# Mutating a nanobody against a dioxygenase LigA domain

The target is an extradiol ring-cleavage dioxygenase LigAB LigA subunit domain-containing protein from Actinomycetes.

Target sequence: MSIVGLNHLARDLEHAAGLRERFDGAPDEVLAAYTLTADECDAVRQRDAAWLLAAGMNPVALRNLMVSLGVAHDAMYPDGLLDEAAPRRGGA

Starting nanobody, numbered sequentially along the chain: EVQLVESGGGVVQPGGSLRLSCAASGFTLSDHPMYWYRQAAGIERELIASIYRAGSAYYVKSVKGRFTISRDNSENTMYLQMNSLRAEDTGLYYCAKRDVLFGPYTGKFLGFKVYWGQGTLVTVSS

Co-folded model of the target and the binder:
Amino acid sequence: MSIVGLNHLARDLEHAAGLRERFDGAPDEVLAAYTLTADECDAVRQRDAAWLLAAGMNPVALRNLMVSLGVAHDAMYPDGLLDEAAPRRGGA
Amino acid sequence: EVQLVESGGGVVQPGGSLRLSCAASGFTLSDHPMYWYRQAAGIERELIASIYRAGSAYYVKSVKGRFTISRDNSENTMYLQMNSLRAEDTGLYYCAKRDVLFGPYTGKFLGFKVYWGQGTLVTVSS
Repeated sequence: MSIVGLNHLARDLEHAAGLRERFDGAPDEVLAAYTLTADECDAVRQRDAAWLLAAGMNPVALRNLMVSLGVAHDAMYPDGLLDEAAPRRGGA
Repeated sequence: EVQLVESGGGVVQPGGSLRLSCAASGFTLSDHPMYWYRQAAGIERELIASIYRAGSAYYVKSVKGRFTISRDNSENTMYLQMNSLRAEDTGLYYCAKRDVLFGPYTGKFLGFKVYWGQGTLVTVSS
């Protein structure tokens, strides 16, 4: 089940040494280990917390995933999706 | 160069329908997650819908069941079909492409770059 794979990925990114760095450099190689759908892989690459929450991720696991992927806390949740997508509205 | 051009906005009565278009150039639209946002006067832009490469769509609660996002890959164009429009749907509608940024030497996640279109105005009034 894809949600189990997402939760395992979140756990491993949190705990396994070097995996976060490997994910940034070669995300497809890391994602291939978890039997995720193409859209789940896209959502993880995009750090799209709102999509992942709507897909059914446990909120605690999702928060840990976003932290592991380098997303600032204030940009993690559905209300913060706007901040992720347009944090610098007129931004130079 | 990435460019996005929205069209199809207009004035409609409550309960009416509009179909917005987002013509993309400089990239292949179907290779990227794509997004629709809207902005009412005096309010920050809000996400309303997205579509991912394999076709999964997401909608915020206020539009779910009324709006449908789709795309035509042969035209490199994304659409937003808006039905059962309400006065509170009035605003500027933007399509967006969001790129994840990595450091060129380190490969570390740095954040996002968002490309916006110019917006197309939707006015729902009786």

Every structure and binding effect described here is a computed prediction, and none comes from an experiment.

## CDR3 and the target's Asp24 and Gln46

Lys108, in the binder's CDR3 loop, only grazes the target's Asp24. Does K108N help or hurt?

Prediction: Neither, so the starting design remains the current lead. The binder's pose shifts, but Asn108 grazes Asp24 just as lightly. Opposite charges can attract, yet this pair probably meets too loosely for the lysine's charge to matter.

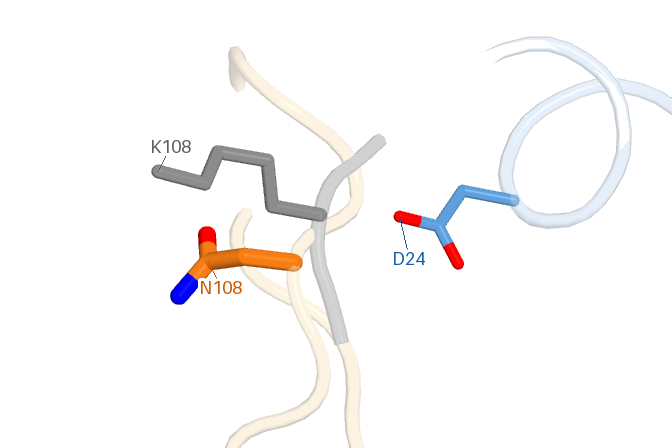
K108N beside the target's Asp24, with the old side chain in gray, the new one in orange and target residues in blue. These views use one predicted model apiece and draw its polar contacts as dashes; the discussion ignores those that don't recur across predictions.

Val100 of CDR3 rests against the target's Gln46. How does binding shift, if at all, with V100Q?

Prediction: It stays about level, and valine is kept. Gln100 still lies against Gln46 and adds a hydrogen bond to the target's Arg45 backbone. As the binder resettles, its Phe112 reaches the target's Val71 and Ala75, while CDR2 gives up some contacts with the target's Asp39. The gains and losses may cancel.

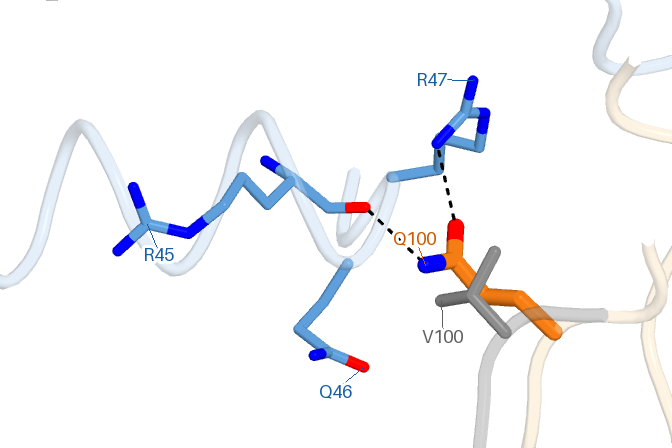
V100Q with the target's Arg45, Gln46 and Arg47.

Arg98 of CDR3 uses both its side chain and its backbone to hydrogen-bond with the target's Gln46. Is R98G a mutant we would regret ordering?

Prediction: Probably, since computed binding gets far worse. Arginine stays. The glycine mutant cannot be placed reliably on the target, so there are no new contacts to read. Glycine removes a long, charged side chain and frees the backbone, and either change could unsettle the base of CDR3.

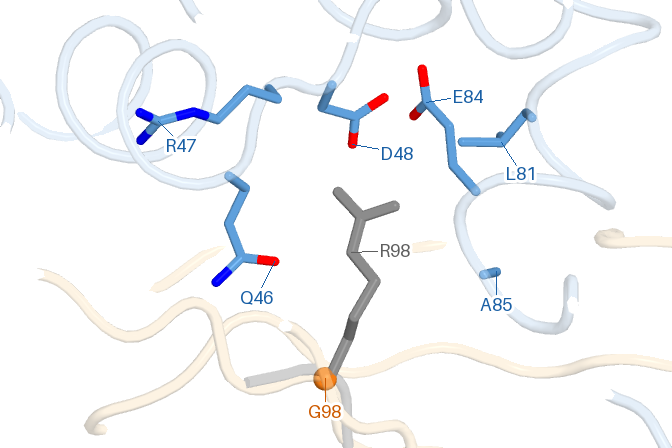
R98G laid onto the earlier design's pose, with target residues including Gln46, Arg47 and Asp48.

## The loop tips and the target's Asp39

The binder's Ala54, in CDR2, makes a hydrogen bond from its backbone to the target's Asp39. Does A54H help or hurt?

Prediction: It helps, and this mutant becomes the current lead. His54 keeps the backbone bond, adds a side-chain bond to Asp39 and nestles against the target's Ala38 and Asp39. The pose moves, costing the binder's Arg98 a hydrogen bond to the target's Gln46. In this version of the binder, a polar ring may cover the acidic helix better than a methyl group does.

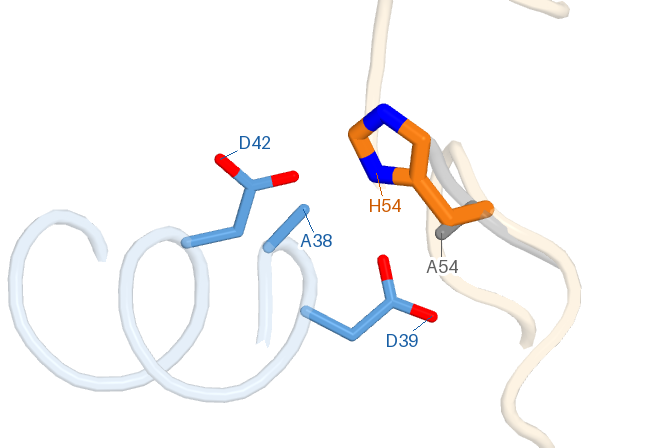
A54H with the target's Ala38, Asp39 and Asp42.

Gly103 of CDR3 has no lasting contact with the target. Can you tell which way binding moves, if it moves, with G103S?

Prediction: It hardly moves, and the current lead keeps its glycine. Ser103 finds no steady partner either. This part of the loop seems to have room for a small side chain, with nothing to gain from one.

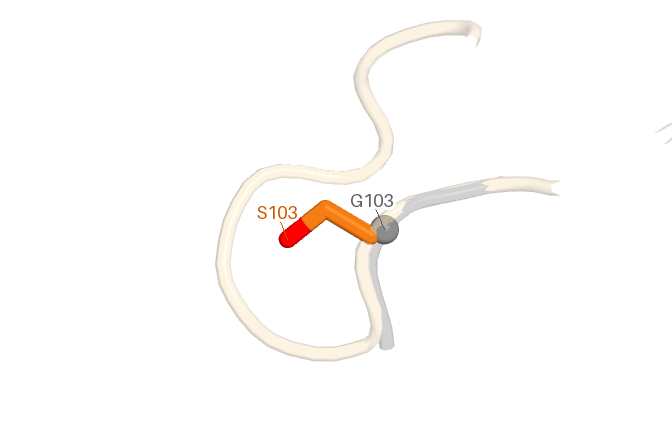
G103S, with the old binder laid onto the new pose and no target residue near enough to draw.

The binder's His54 now lies against the target's Ala38 and Asp39, bonding to Asp39 through both ring and backbone. Would we be sorry to have ordered H54S?

Prediction: Probably, as modelled binding weakens. Histidine stays. Ser54 makes a side-chain hydrogen bond to Asp39, but the packing goes, as do the backbone bonds from binder positions 54 and 56. A new contact between the binder's Phe102 and the target's Asp24 apparently cannot make up for a less well seated CDR2.

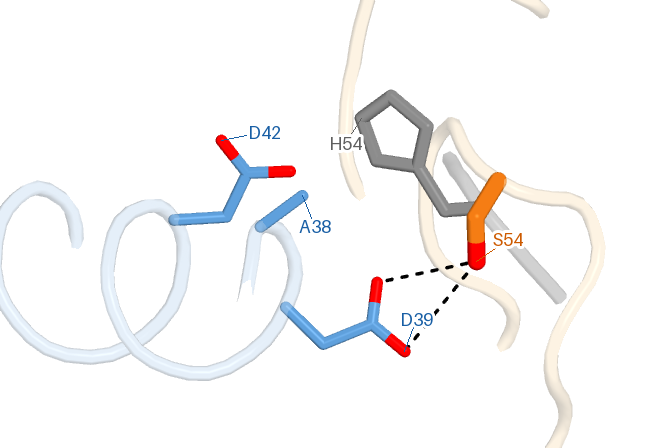
H54S beside the target's Ala38, Asp39 and Asp42.

## The target surface from Asp39 to Trp51

In the current lead, the binder's Arg98 hydrogen-bonds to the backbone of the target's Gln46. Does R98Y make things better or worse?

Prediction: Far worse, so arginine is retained. No dependable pose emerges for the tyrosine mutant. With both glycine and a large aromatic faring badly, bulk alone seems insufficient. Arginine's flexible reach and positive charge may be what suit this largely acidic target.

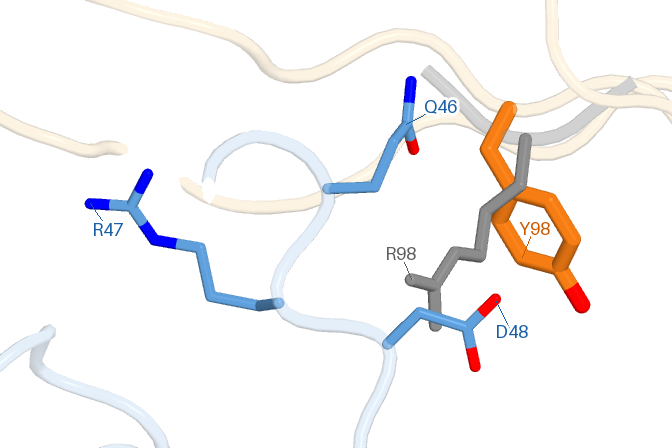
R98Y laid onto the earlier design's pose, with the target's Gln46, Arg47 and Asp48.

Ser56 of CDR2 sits against the target's Asp39 and Trp51, bonding to Asp39 through its hydroxyl and backbone. Gly107 of CDR3 just brushes the target's Asp24. How does binding respond, if at all, to S56E+G107S?

Prediction: It shifts downward, and neither mutation is kept. Glu56 puts a negative charge beside Asp39, the pose changes, and the binder's Tyr52 and His54 lose contacts too. Ser107 still only brushes Asp24. Charge repulsion is a plausible cause, though the pair does not isolate it.

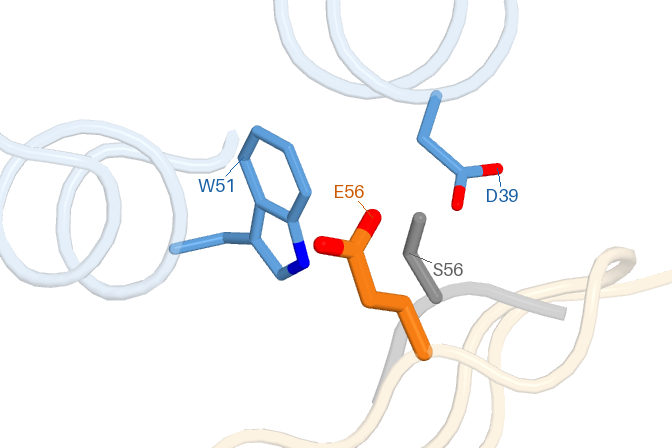
S56E with the target's Asp39 and Trp51.

Pro33, in the binder's CDR1, leans on the target's Gln46. Is P33H an order we would come to regret?

Prediction: Probably, because expected binding falls. Proline stays. His33 leaves Gln46 and makes only glancing contact with the target's Asp48. The binder's His54 gains a hydrogen bond to the target's Asp42, but it and Ser56 lose their backbone bonds to the target's Asp39. The larger ring may be nudging the neighbouring CDR2 out of place.

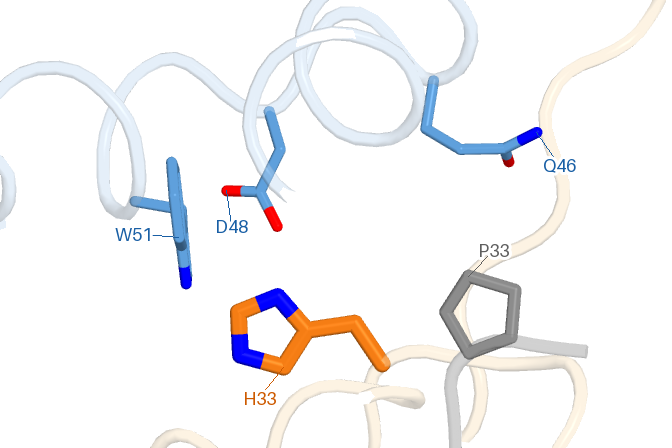
P33H with the target's Gln46, Asp48 and Trp51.

Tyr52 of CDR2 lies among the target's Asp39, Asp42, Ala43, Asp48 and Trp51, with a hydrogen bond to Asp48. Phe109 of CDR3 covers the target's Arg47, Gly70 and Val71. Does Y52R+F109Q help or hurt?

Prediction: It hurts badly, and the current lead stands. The mutant has no trustworthy placement on the target. Arginine might look suited to those aspartates, but the pair strips an aromatic ring from each of two loops. Lost packing is a likely cause, with each mutation's share unknown.

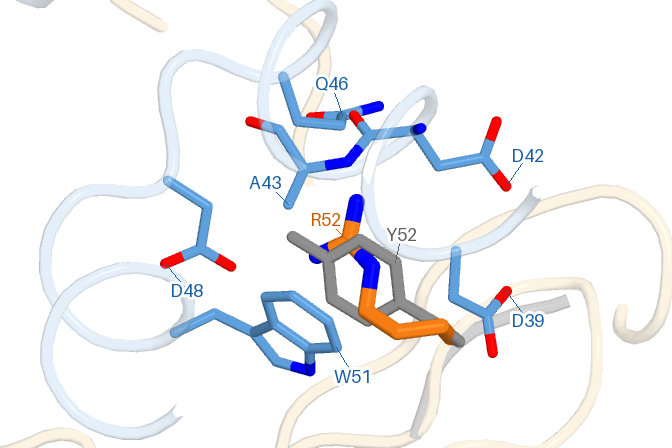
Y52R laid onto the earlier design's pose, with target residues including Asp39, Asp42, Asp48 and Trp51.

The binder's Ser56 bonds to the target's Asp39 and touches its Trp51, while the binder's Tyr58 spans the target's Ala50, Trp51 and Ala54. Where does binding go, if anywhere, with S56F+Y58N?

Prediction: It goes down, so both mutations are dropped. Phe56 touches Trp51 but no longer holds Asp39, and the binder's His54 loses its backbone bond there as well. Asn58 merely skims the target's Ala50 and Leu81. The missing hydrogen bonds, the missing tyrosine ring or both could be responsible.

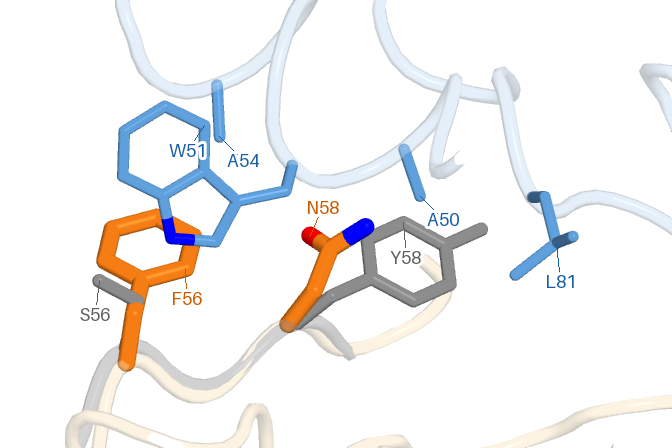
S56F+Y58N, with the old binder laid onto the new pose, beside the target's Ala50, Trp51, Ala54 and Leu81.

## Around the target's Arg47 and Trp51

Phe112 of CDR3 lies against the target's Arg47. Would we regret ordering F112W?

Prediction: No, modelled binding improves, and F112W joins A54H in the current lead. Trp112 keeps the Arg47 contact, reaches the target's Val71 and hydrogen-bonds to the target's Gln46 backbone. The binder's Arg98 trades its own bond to that backbone for a salt bridge with the target's Asp79, which the binder's Tyr37 also touches. Tryptophan probably helps by offering a broader ring and an NH donor that phenylalanine lacks.

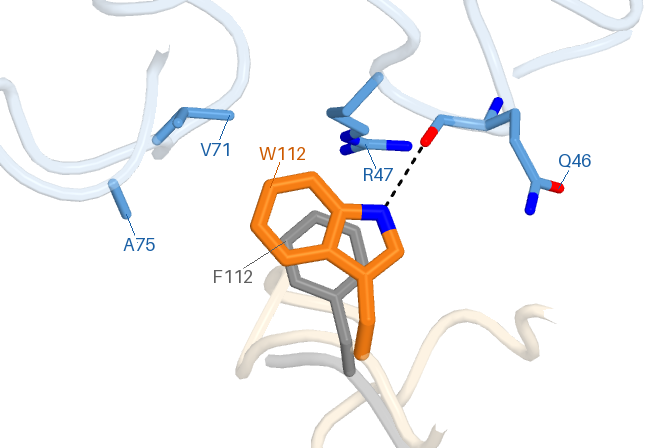
F112W with the target's Gln46, Arg47, Val71 and Ala75.

The binder's Ser56 still holds the target's Asp39 and Trp51, and Tyr58 of CDR2 now rests on the target's Ala50 and Ala54. What shift in binding, if any, comes with S56K+Y58M?

Prediction: A downward one, leaving the current lead unchanged. In an altered pose, Lys56 keeps the packing and the backbone bond but lacks serine's side-chain bond to Asp39, and no salt bridge replaces it. Met58 touches the target's Trp51 and Ala54. Losing either the serine hydroxyl or the flat ring could account for the drop.

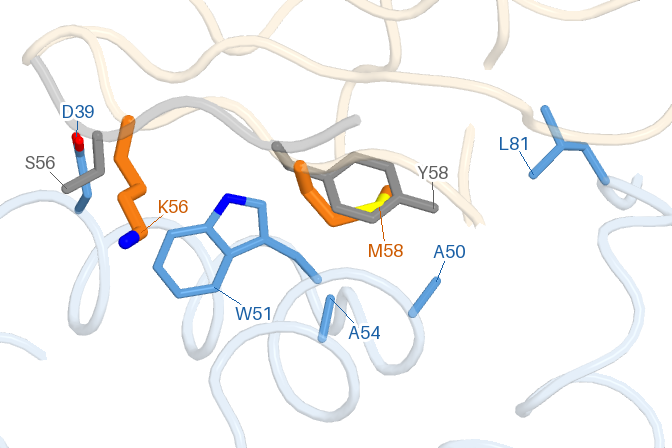
S56K+Y58M with target residues including Asp39, Ala50, Trp51 and Ala54.

The binder's Ser56 has those same contacts with the target's Asp39 and Trp51, and Lys108 of CDR3 scarcely reaches the target's Asp24. Is S56H+K108Y a help or a hindrance?

Prediction: A hindrance, and neither mutation goes forward. His56 reproduces serine's contacts, and Tyr108 remains at the fringe of Asp24. Elsewhere, the binder's Pro33 and Phe102 gain packing while its Tyr37 leaves the target's Asp79. These contacts do not readily explain the decline.

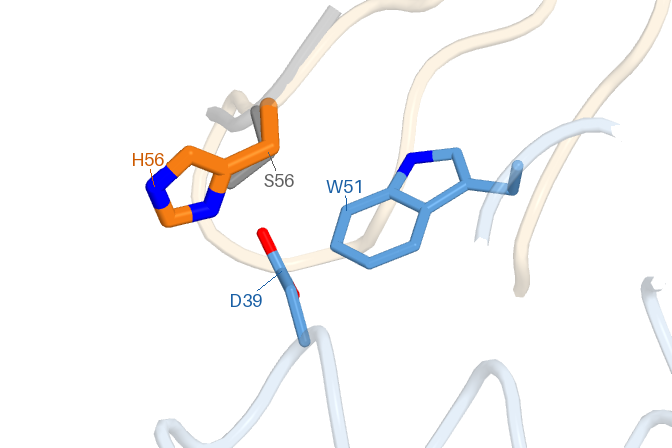
S56H beside the target's Asp39 and Trp51.

Ala57 of CDR2 has no steady partner on the target, and Phe102 of CDR3 only grazes the target's Arg47. Would ordering A57T+F102T be cause for regret?

Prediction: No, computed binding improves, and both mutations enter the current lead. Neither threonine makes lasting contact with the target. The pose shifts, and the binder's Tyr37 and Arg98 let go of the target's Asp79. The contacts leave the gain unexplained, though either mutation might alter the shape of its loop.

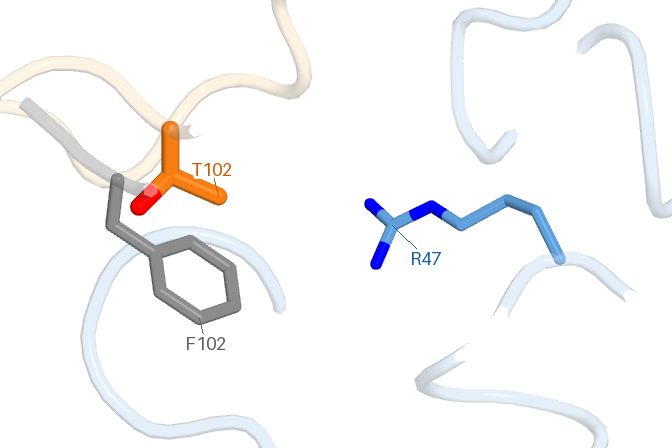
F102T with the target's Arg47.

## The acidic patch and the neighbouring loops

The binder's Tyr52 still sits among the target's Asp39, Asp42, Ala43, Asp48 and Trp51, bonded to Asp48. Does Y52E help or hurt?

Prediction: It hurts, so tyrosine stays. Glu52 still touches Asp39 and Trp51 but brings a negative charge close to the aspartates. The binder moves, and its His54 and Arg98 lose hydrogen bonds to the target's Asp39 and Gln46, respectively. A neutral ring with a hydroxyl probably fills this acidic patch without the repulsion that glutamate meets.

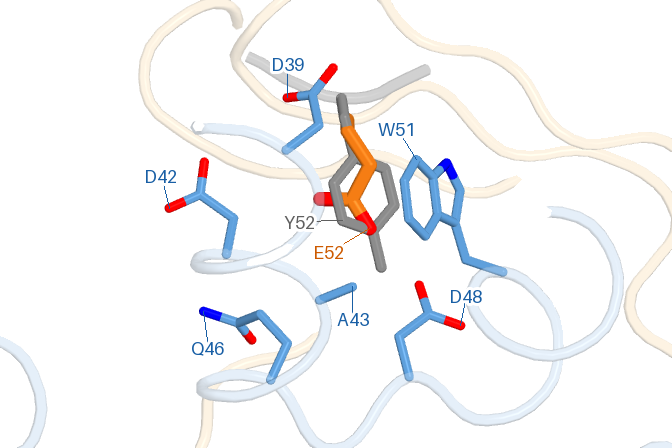
Y52E with target residues including Asp39, Asp42, Asp48 and Trp51.

The binder's His54 continues to cover the target's Ala38 and Asp39, with ring and backbone bonds to Asp39. How does binding shift, if at all, with H54A?

Prediction: It doesn't shift appreciably, and histidine is kept. The alanine retains only the backbone bond, while the binder's Tyr35 gains a hydrogen bond to the target's Gln46. Histidine's earlier advantage thus seems to depend on the rest of the binder. The backbone bond, present with alanine and histidine but absent with serine, may be the steadier requirement.

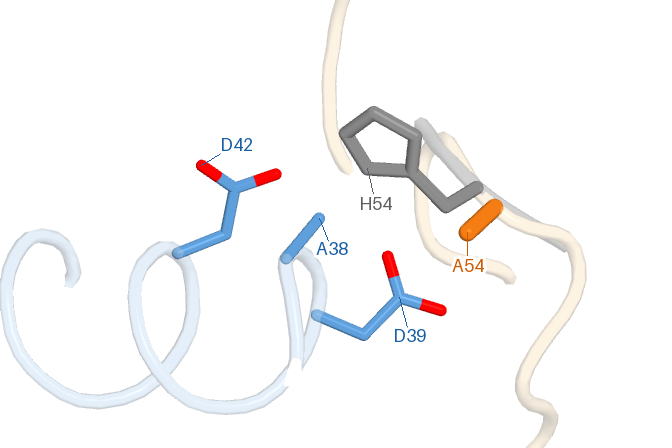
H54A with the target's Ala38, Asp39 and Asp42.

In CDR3, Leu101 makes no lasting contact, while Phe109 lies across the target's Arg47, Gly70 and Val71. Is L101H+F109L a mutant we would wish we hadn't ordered?

Prediction: Probably, as expected binding is far worse. The current lead stands. In a shifted pose, Leu109 keeps Gly70 and Val71 but loses Arg47, and His101 finds no steady partner. An aromatic face against arginine may matter greatly here, although His101 could also disturb the loop from within.

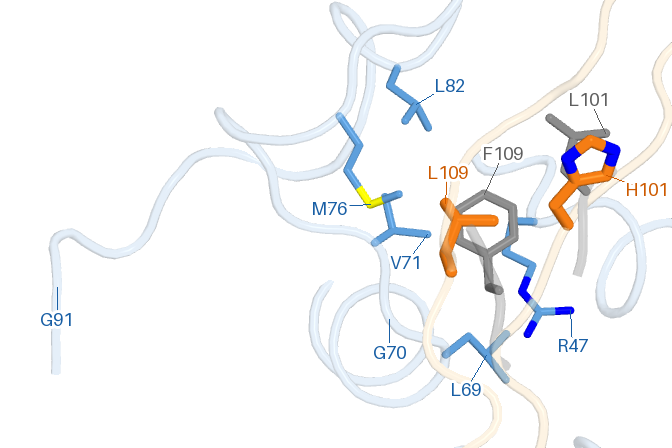
L101H+F109L with target residues including Arg47, Leu69, Gly70 and Val71.

Tyr35 of CDR1 hydrogen-bonds to the target's Asp48 in the current lead. Does Y35F help or hurt?

Prediction: Neither, and tyrosine remains. The bond disappears with the hydroxyl, the pose adjusts, and Phe35 settles against the target's Gln46. Either that bond contributes little or the new packing makes up for it.

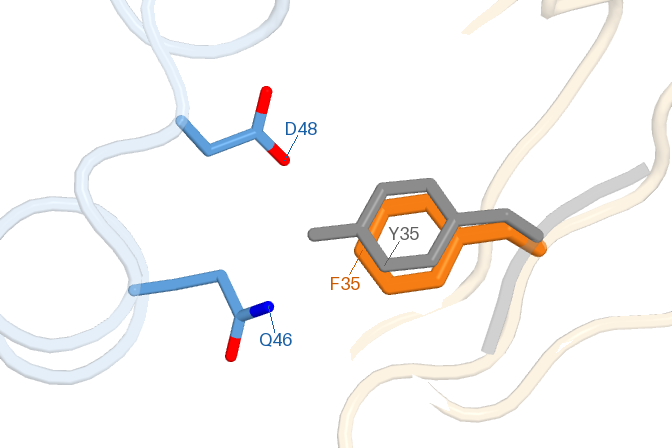
Y35F with the target's Gln46 and Asp48.

## The whole interface

The best design overall carries A54H+A57T+F102T+F112W. Its predicted binding is far better than that of the starting nanobody, and its interface is modelled with confidence.

Final sequence: EVQLVESGGGVVQPGGSLRLSCAASGFTLSDHPMYWYRQAAGIERELIASIYRHGSTYYVKSVKGRFTISRDNSENTMYLQMNSLRAEDTGLYYCAKRDVLTGPYTGKFLGWKVYWGQGTLVTVSS

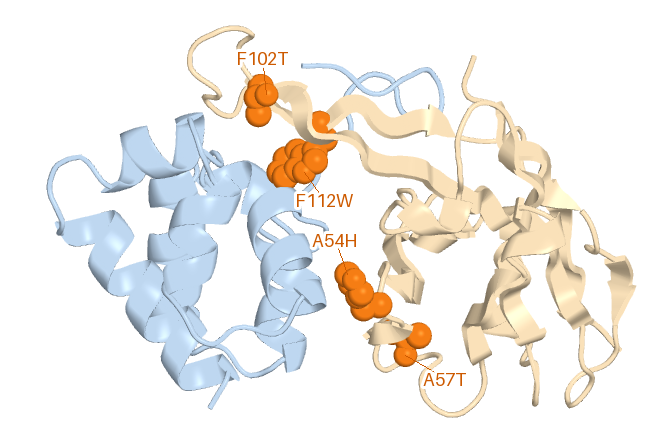
The whole final complex, with the target in pale blue, the binder in pale orange and side chains that differ from the start as orange spheres.

So what does this target want from a binder? At its acidic patch of Asp39, Asp42 and Asp48, the predictions favor a closely seated CDR2, with an uncharged aromatic donor at Tyr52 and backbone bonds from binder positions 54 to 56 to Asp39. Histidine suits binder position 54, though alanine does about as well in the final setting. Small, polar Ser56 and aromatic Tyr58 appear preferred beside the target's Trp51, on the evidence of paired mutations only.

Around the target's Gln46, Arg47 and Val71, the predictions favor arginine at binder position 98, tryptophan at 112 and probably an aromatic ring at 109. The binder's Thr57 and Thr102 are favored as a pair, for reasons the contacts do not show, and its positions 35, 100, 103 and 108 each tolerate the single mutation tried.

The predictions argue against acidic side chains facing the aspartates, against replacing the binder's Arg98 or Pro33, and against giving up the rings that cover the target's Trp51 and Arg47. Even a positive charge placed near the aspartates should not be assumed to make up for a side chain that already fits.